The target is a bacterial BON domain-containing protein, possibly a single domain of a longer chain, and the binder is a nanobody.

Target sequence: MAGPIDLEVNRQVRKILIRHWIDLGRVLFRSVQGSVTVRGTLERIAGVSEPLTPTIVATIFFELKRAPDVRRLTVDLTNWKEEAGNWKRVEASDITPAAPPSTGVGGTYRIADSTP

Starting nanobody: QVQLQESGGGLVEAGGSLRLSCLGSGLVTVFDNVGWFRQAPGKEREFVASILLEDDDTNYADSVKGRFTISRDNAKNTVYLQMSSLKPEDTAVYYCAGANWSGRAVWGQGTQVTVSS

Modelled complex:
Amino acid sequence: MAGPIDLEVNRQVRKILIRHWIDLGRVLFRSVQGSVTVRGTLERIAGVSEPLTPTIVATIFFELKRAPDVRRLTVDLTNWKEEAGNWKRVEASDITPAAPPSTGVGGTYRIADSTP
Amino acid sequence: QVQLQESGGGLVEAGGSLRLSCLGSGLVTVFDNVGWFRQAPGKEREFVASILLEDDDTNYADSVKGRFTISRDNAKNTVYLQMSSLKPEDTAVYYCAGANWSGRAVWGQGTQVTVSS
Repeated sequence: MAGPIDLEVNRQVRKILIRHWIDLGRVLFRSVQGSVTVRGTLERIAGVSEPLTPTIVATIFFELKRAPDVRRLTVDLTNWKEEAGNWKRVEASDITPAAPPSTGVGGTYRIADSTP
Repeated sequence: QVQLQESGGGLVEAGGSLRLSCLGSGLVTVFDNVGWFRQAPGKEREFVASILLEDDDTNYADSVKGRFTISRDNAKNTVYLQMSSLKPEDTAVYYCAGANWSGRAVWGQGTQVTVSS
């Protein structure tokens, strides 16, 4: 269970992502002592035709870095990477094919969506 | 599934005002984020404004800040876009969209706004 500060951080991260129409079913985020990790796939909700651009992605992570009590942000996305301060989409041809993650041991969970 | 219906579009002279409405049964209870997008002929659909229904946090595209205001009326299940100081470049079909955290977006059919110079 995250501590009280991490509950509010997770709420702020969720709000920022929703504000930008991000599909929360494809991204996993978690705060531990203000250290935020964001993993998975950063995409718009299905049916939102305005594309994610490098500028919008930069804006999202700029807002996350500035959110109250965020001390560190680590980003490990399958479809975006930051190079020399610029965001670049990782094309399908650039993605190394991998065996699907084994879901028989636990699968992927979205920890930050539920903060009792 | 909630169906969204836009209204309030029309022809208006530059400098004028319009208020768009987005109505949906259950709109304020089903969605986390409701907003407006627009699409001009030959261009991609672009974000205009949105409101988070949890706390009324609003977001606006730079091109409309200070001129457009998004709001809601929970009793009427309606989200509004008040457009003021309209310019010819605001001419577009305006679409209402709603989504929740589960990644499902719902769109209306659109309403035409035409701003004459």

The site on the target has a helical part (Arg11, Arg14, Lys15, Ile18, Arg19 and Leu24) and two stretches of loop (Trp21 to Asp23, and Ile45 to Glu50). It mixes positive charges with hydrophobic side chains. Residues are numbered sequentially along each chain, not by an antibody scheme.

All structures and outcomes here are computed predictions, untested by experiment. Each candidate carries one substitution in the nanobody and is compared with the best design so far, initially the starting sequence.

Would you expect S50R, in CDR2, to destabilise the modelled binder–target complex?

Result: Yes, the complex is likely destabilised, and severely. The binder's Ser50 rests against the target's Trp21, whereas with arginine no reliable binding arrangement emerges. A long, charged side chain probably cannot fit where serine sits, and the target's nearby Arg19 may repel it.

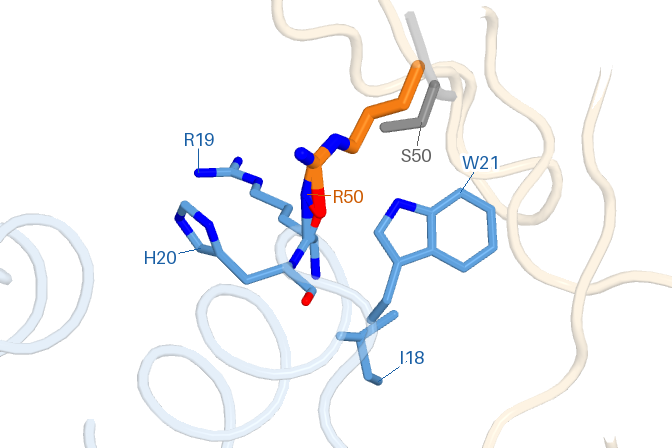
S50R near the target's Ile18, Arg19, His20 and Trp21, with the old side chain gray, the new one orange and target residues blue. Throughout, dashed lines are the polar contacts of just the one model drawn; the text counts only contacts that most of the models share.

True or false: with G35L, in CDR1, the nanobody is predicted to bind less well than the best design so far.

Result: True, it is predicted to bind far less well. The binder's Gly35 only grazes the target's Trp21, and the leucine version cannot be placed on the target with confidence. Glycine has no side chain, so it may be supplying the room that the tryptophan ring needs.

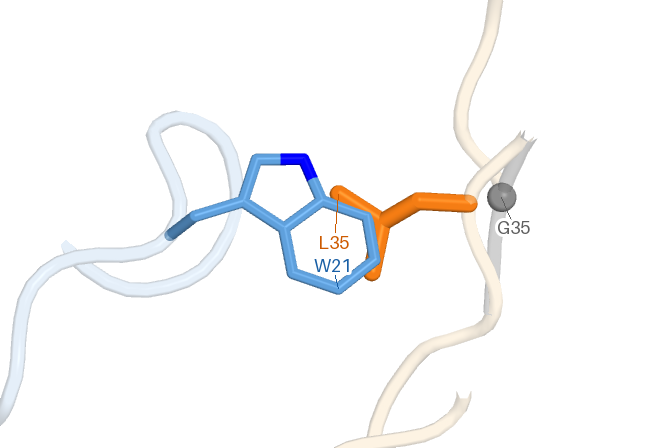
G35L, laid onto the earlier design's pose, beside the target's Trp21.

Suppose G35S were introduced at that same position. What would happen to predicted binding?

Result: It would probably weaken, though less drastically than with leucine. The light touch on the target's Trp21 again gives way to an uncertain placement. Since even a small side chain is unwelcome, the position seems to need glycine's empty space or its backbone freedom.

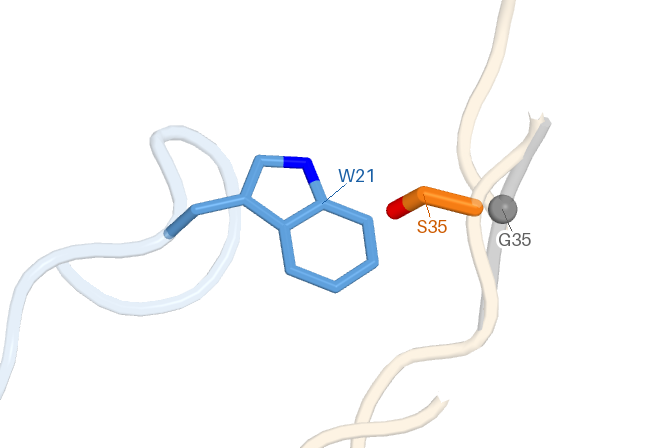
G35S, superimposed on the earlier design's pose, with the target's Trp21.

Compared with the best design so far, does the L52F version, altered in CDR2, have improved predicted binding?

Result: Yes, predicted binding improves. The binder's Leu52 lies against the target's Lys15, Ile18 and Arg19, and phenylalanine keeps the first two. Elsewhere, the binder's Asp57 gains a salt bridge to Lys15 and its Ala99 reaches Ile18. Its Trp107 shifts a hydrogen bond from the backbone of target Gly47 to that of Ala46, while its Phe47 loses one to Glu50. The flat ring may settle CDR2 better against the helix. L52F is carried forward.

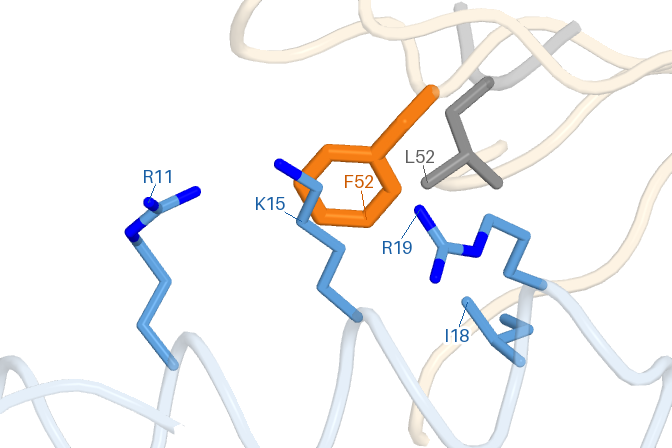
L52F with the target's Arg11, Lys15, Ile18 and Arg19.

Is predicted binding diminished in the W101A variant, altered in CDR3?

Result: Yes, it is predicted to be diminished. The binder's Trp101 covers the target's Arg14 and Leu24, while alanine only brushes these and Ile18. The binder's Ala99 also loses Ile18, and a new salt bridge from its Asp32 to Arg14 does not compensate. In this design, the large ring appears to provide useful coverage of the helix.

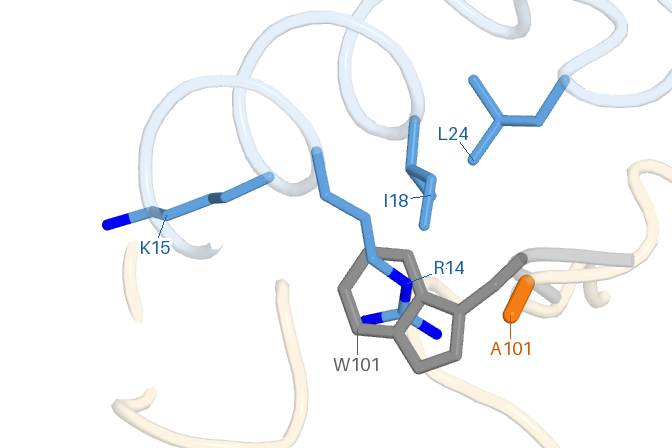
W101A with the target's Arg14, Lys15, Ile18 and Leu24.

Would you expect F52D to destabilise the modelled complex?

Result: No, stability likely stays about the same. The binder's Phe52 leans on the target's Lys15 and Ile18, whereas aspartate forms a salt bridge with Lys15. The binder's Asp57 loses its bridge to Arg19, and its Trp107 picks up Ile45. Lysine offers both a hydrocarbon stem and a charged tip, which may explain why a ring and an acid serve equally well. Phe52 stays.

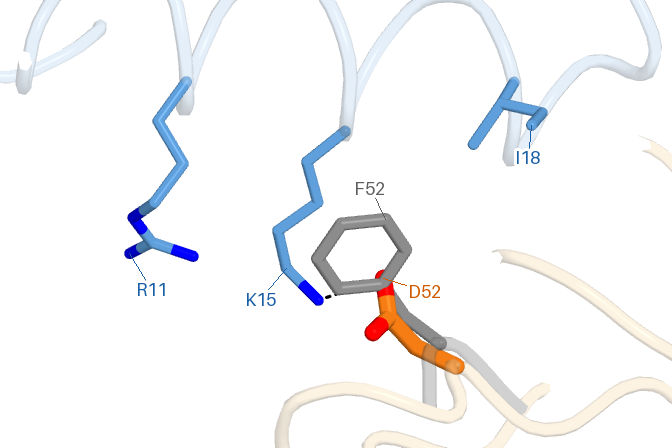
F52D with the target's Arg11, Lys15 and Ile18.

True or false: with G103L, in CDR3, predicted binding falls below that of the best design so far.

Result: True, predicted binding falls far below it. The binder's Gly103 skims the target's Asp23, Leu24 and Gly25, and leucine makes firmer contact with the last two. However, the binder's Asn33 and Phe52 both lose contact with Ile18, and its Asp57 stops lying against Lys15. The local gain may come at the cost of shifting the nanobody on the helix.

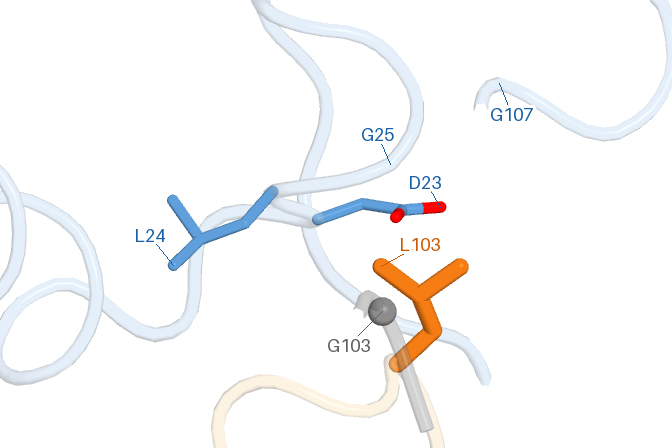
G103L with the target's Asp23, Leu24, Gly25 and Gly107.

Suppose A97D were introduced at the base of CDR3. How would predicted binding respond?

Result: It would probably weaken greatly. The binder's Ala97 sits against the target's Trp21, and with aspartate no dependable model of the complex is found. Burying a charge beside a hydrophobic ring, with no partner to replace its water, is a likely cause.

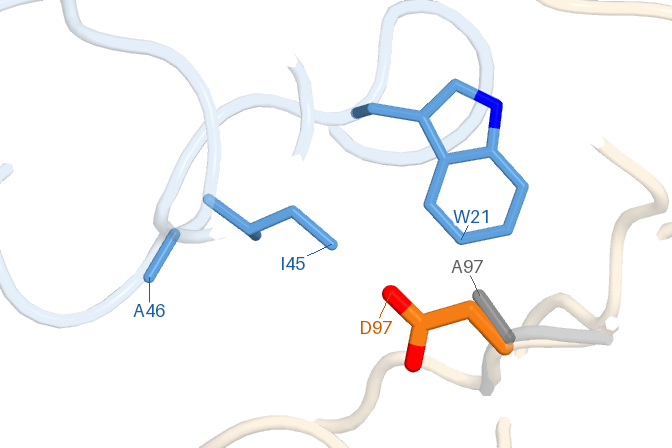
A97D, laid onto the earlier design's pose, with the target's Trp21, Ile45 and Ala46.

Does the A99Y version, altered in CDR3, improve on the predicted binding of the best design so far?

Result: Yes, predicted binding improves. The binder's Ala99 touches the target's Ile18 and Trp21. Tyrosine keeps both, adds Ile22 and Ile45, and hydrogen-bonds to the backbone of Ile22 and Leu24. The binder's Trp101 gains contact with Arg11 and a backbone hydrogen bond to Arg14, although its Asp57 loses Lys15 and its Ala105 loses Ile45. Tyrosine seems well matched to this hollow, with a ring for the hydrophobic walls and a hydroxyl for the exposed backbone. A99Y is kept alongside L52F.

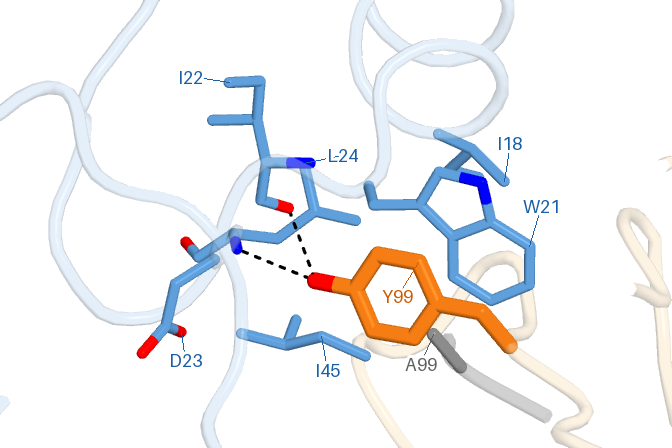
A99Y with the target's Ile18, Trp21, Ile22, Asp23, Leu24 and Ile45.

Is predicted binding diminished in the S102Y variant, also in CDR3?

Result: Yes, the predicted decline is large. Neither serine nor tyrosine makes lasting contact with the target here. Yet the binder's Tyr99 loses Ile22, its Trp101 loses Arg11 and its Phe52 loses a contact with Arg19 seen in the current best. Its Asp32 gains a salt bridge to Arg14 and its Ala105 regains Ile45, without offsetting the damage. The effect is presumably indirect, perhaps through a change in the shape of CDR3.

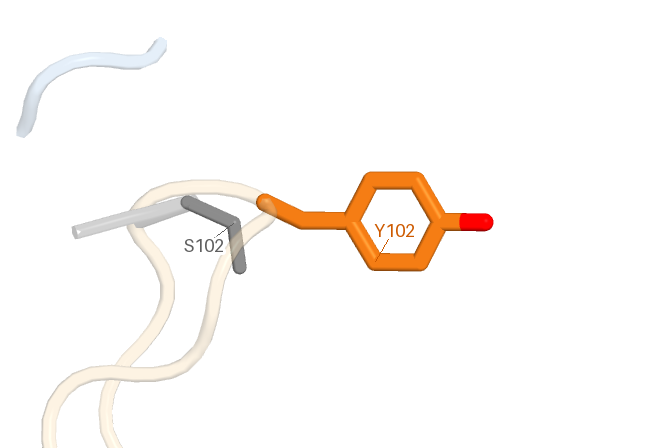
S102Y, with no target residue close enough to be drawn.

Would you expect G103R to destabilise the modelled complex?

Result: No, stability is likely little changed. The binder's Gly103 now just grazes the target's Leu24, while arginine lies against Leu24 and Gly25, and the binder's Trp101 loses its hydrogen bond to Arg14. Leucine touched the same pair and fared much worse, so size alone cannot explain that result. Arginine's flexibility may help, or Tyr99 may have made the loop more tolerant. Gly103 is retained.

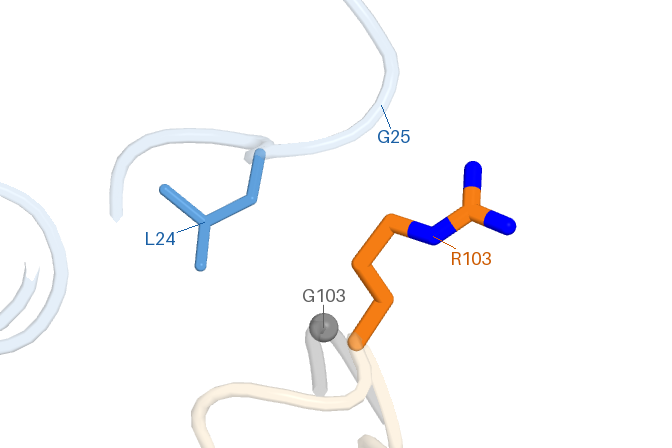
G103R with the target's Leu24 and Gly25.

True or false: with W101E, the nanobody is predicted to bind less well than the best design so far.

Result: True, it is predicted to bind less well. The binder's Trp101 now spans the target's Arg11, Arg14, Lys15 and Ile18. Glutamate meets only Arg14, with which it forms a salt bridge. The binder's Asp32 gains contact with Ile18 and its Asp57 recovers the bridge to Lys15. At this stage, exposed charge pairs seem to be worth less than the ring's broad coverage.

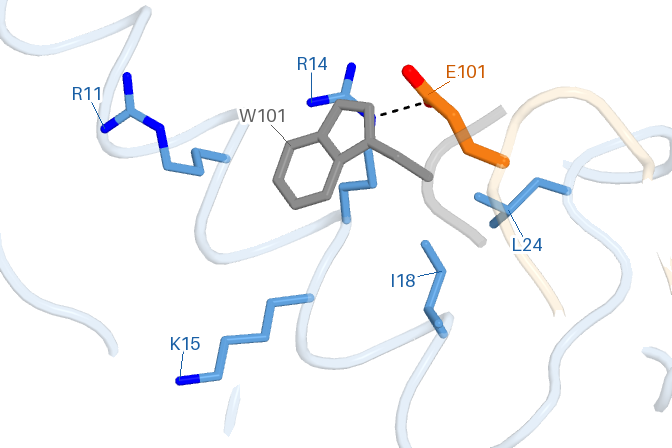
W101E with the target's Arg11, Arg14, Lys15, Ile18 and Leu24.

Suppose N33I were introduced into CDR1. What would happen to predicted binding?

Result: It would likely improve. The binder's Asn33 hydrogen-bonds to the backbone of target Ile18 and touches Trp21. Isoleucine gives up that bond and nestles against both residues. The binder's Arg45 gains a backbone-to-backbone hydrogen bond with Glu50 and its Asp57 regains the salt bridge to Lys15, while its Trp101 loses Arg11 and the hydrogen bond to Arg14. A hydrophobic side chain probably suits these two nonpolar neighbours better than an amide does. N33I joins L52F and A99Y.

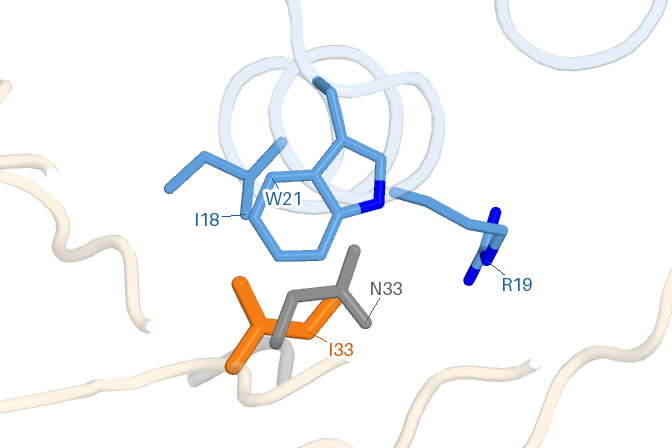
N33I with the target's Ile18, Arg19 and Trp21.

Compared with the best design so far, does the T29S version, altered in CDR1, have improved predicted binding?

Result: No, predicted binding is on a par. Neither side chain keeps contact with the target, and removing a methyl group away from the interface plausibly matters little. Thr29 stays.

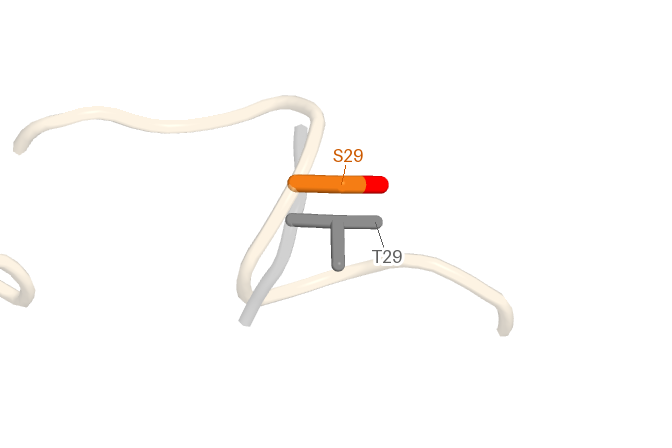
T29S, with no target residue near enough to be shown.

Is predicted binding diminished in the G98D variant, altered in CDR3?

Result: Yes, it is predicted to be diminished. The binder's Gly98 lightly touches the target's Trp21, and aspartate makes no persistent contact. So small a change in contacts explains little. Glycine may allow a backbone shape that positions the neighbouring Ala97 and Tyr99.

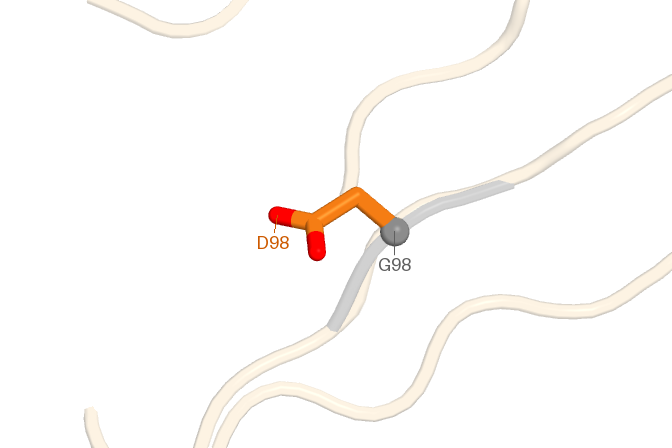
G98D, with no target residue within drawing range.

Would you expect W101A, made now in the N33I/L52F/A99Y design, to destabilise the modelled complex?

Result: No, stability likely stays about the same. The binder's Trp101 lies across the target's Arg14, Lys15 and Ile18, while alanine keeps only Arg14, and the binder's Arg45 loses its backbone bond to Glu50. The same substitution was harmful earlier. Ile33 and Tyr99 may together hold Ile18 well enough to make the tryptophan less important, so a residue's value can depend on the rest of the design. Trp101 is retained.

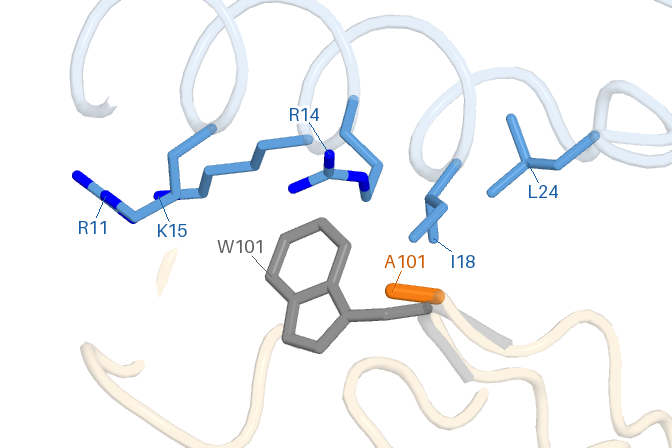
W101A with the target's Arg11, Arg14, Lys15, Ile18 and Leu24.

The best design overall is N33I/L52F/A99Y. It is predicted to bind far better than the starting nanobody, and its interface is modelled with confidence.

Final nanobody: QVQLQESGGGLVEAGGSLRLSCLGSGLVTVFDIVGWFRQAPGKEREFVASIFLEDDDTNYADSVKGRFTISRDNAKNTVYLQMSSLKPEDTAVYYCAGYNWSGRAVWGQGTQVTVSS

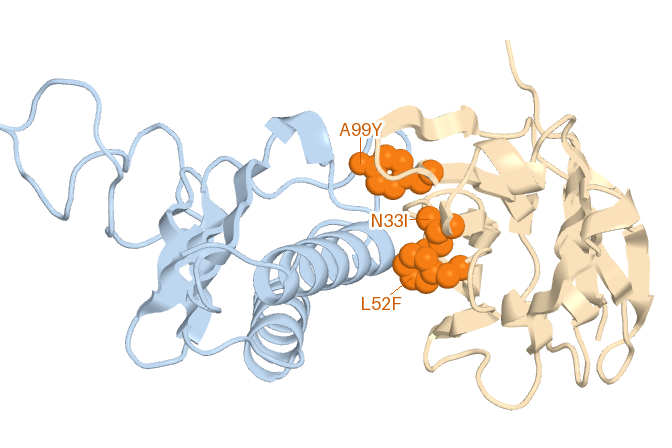
The whole final complex, with the target pale blue, the binder pale orange and the side chains that differ from the start as orange spheres.

The predictions favor a binder built around the target's Trp21 and Ile18. The binder's Ile33 and Tyr99 contact both, with the tyrosine also hydrogen-bonding to the target's backbone, while its Phe37 and Ala97 complete the hydrophobic setting for Trp21. Small residues are favored close to that ring: glycine at binder positions 35 and 98, serine at 50 and alanine at 97.

Along the positively charged helix, the favored design combines rings and acids. The binder's Asp55 and Asp57 pair with the target's Lys15, and Asp57 also with Arg19. Binder position 52 takes phenylalanine or aspartate about equally well. Tryptophan at 101 covers the helix, but seems dispensable once Ile33 and Tyr99 are both present. The binder's framework residues 44, 45, 47 and 107 add hydrogen bonds to the target loop from Ala46 to Glu50, though no candidate tests their importance.

The predictions argue against added bulk or charge at the tight binder positions around Trp21, and against tyrosine at 102 or leucine at 103. They also favor judging a new contact by what it costs elsewhere in the interface.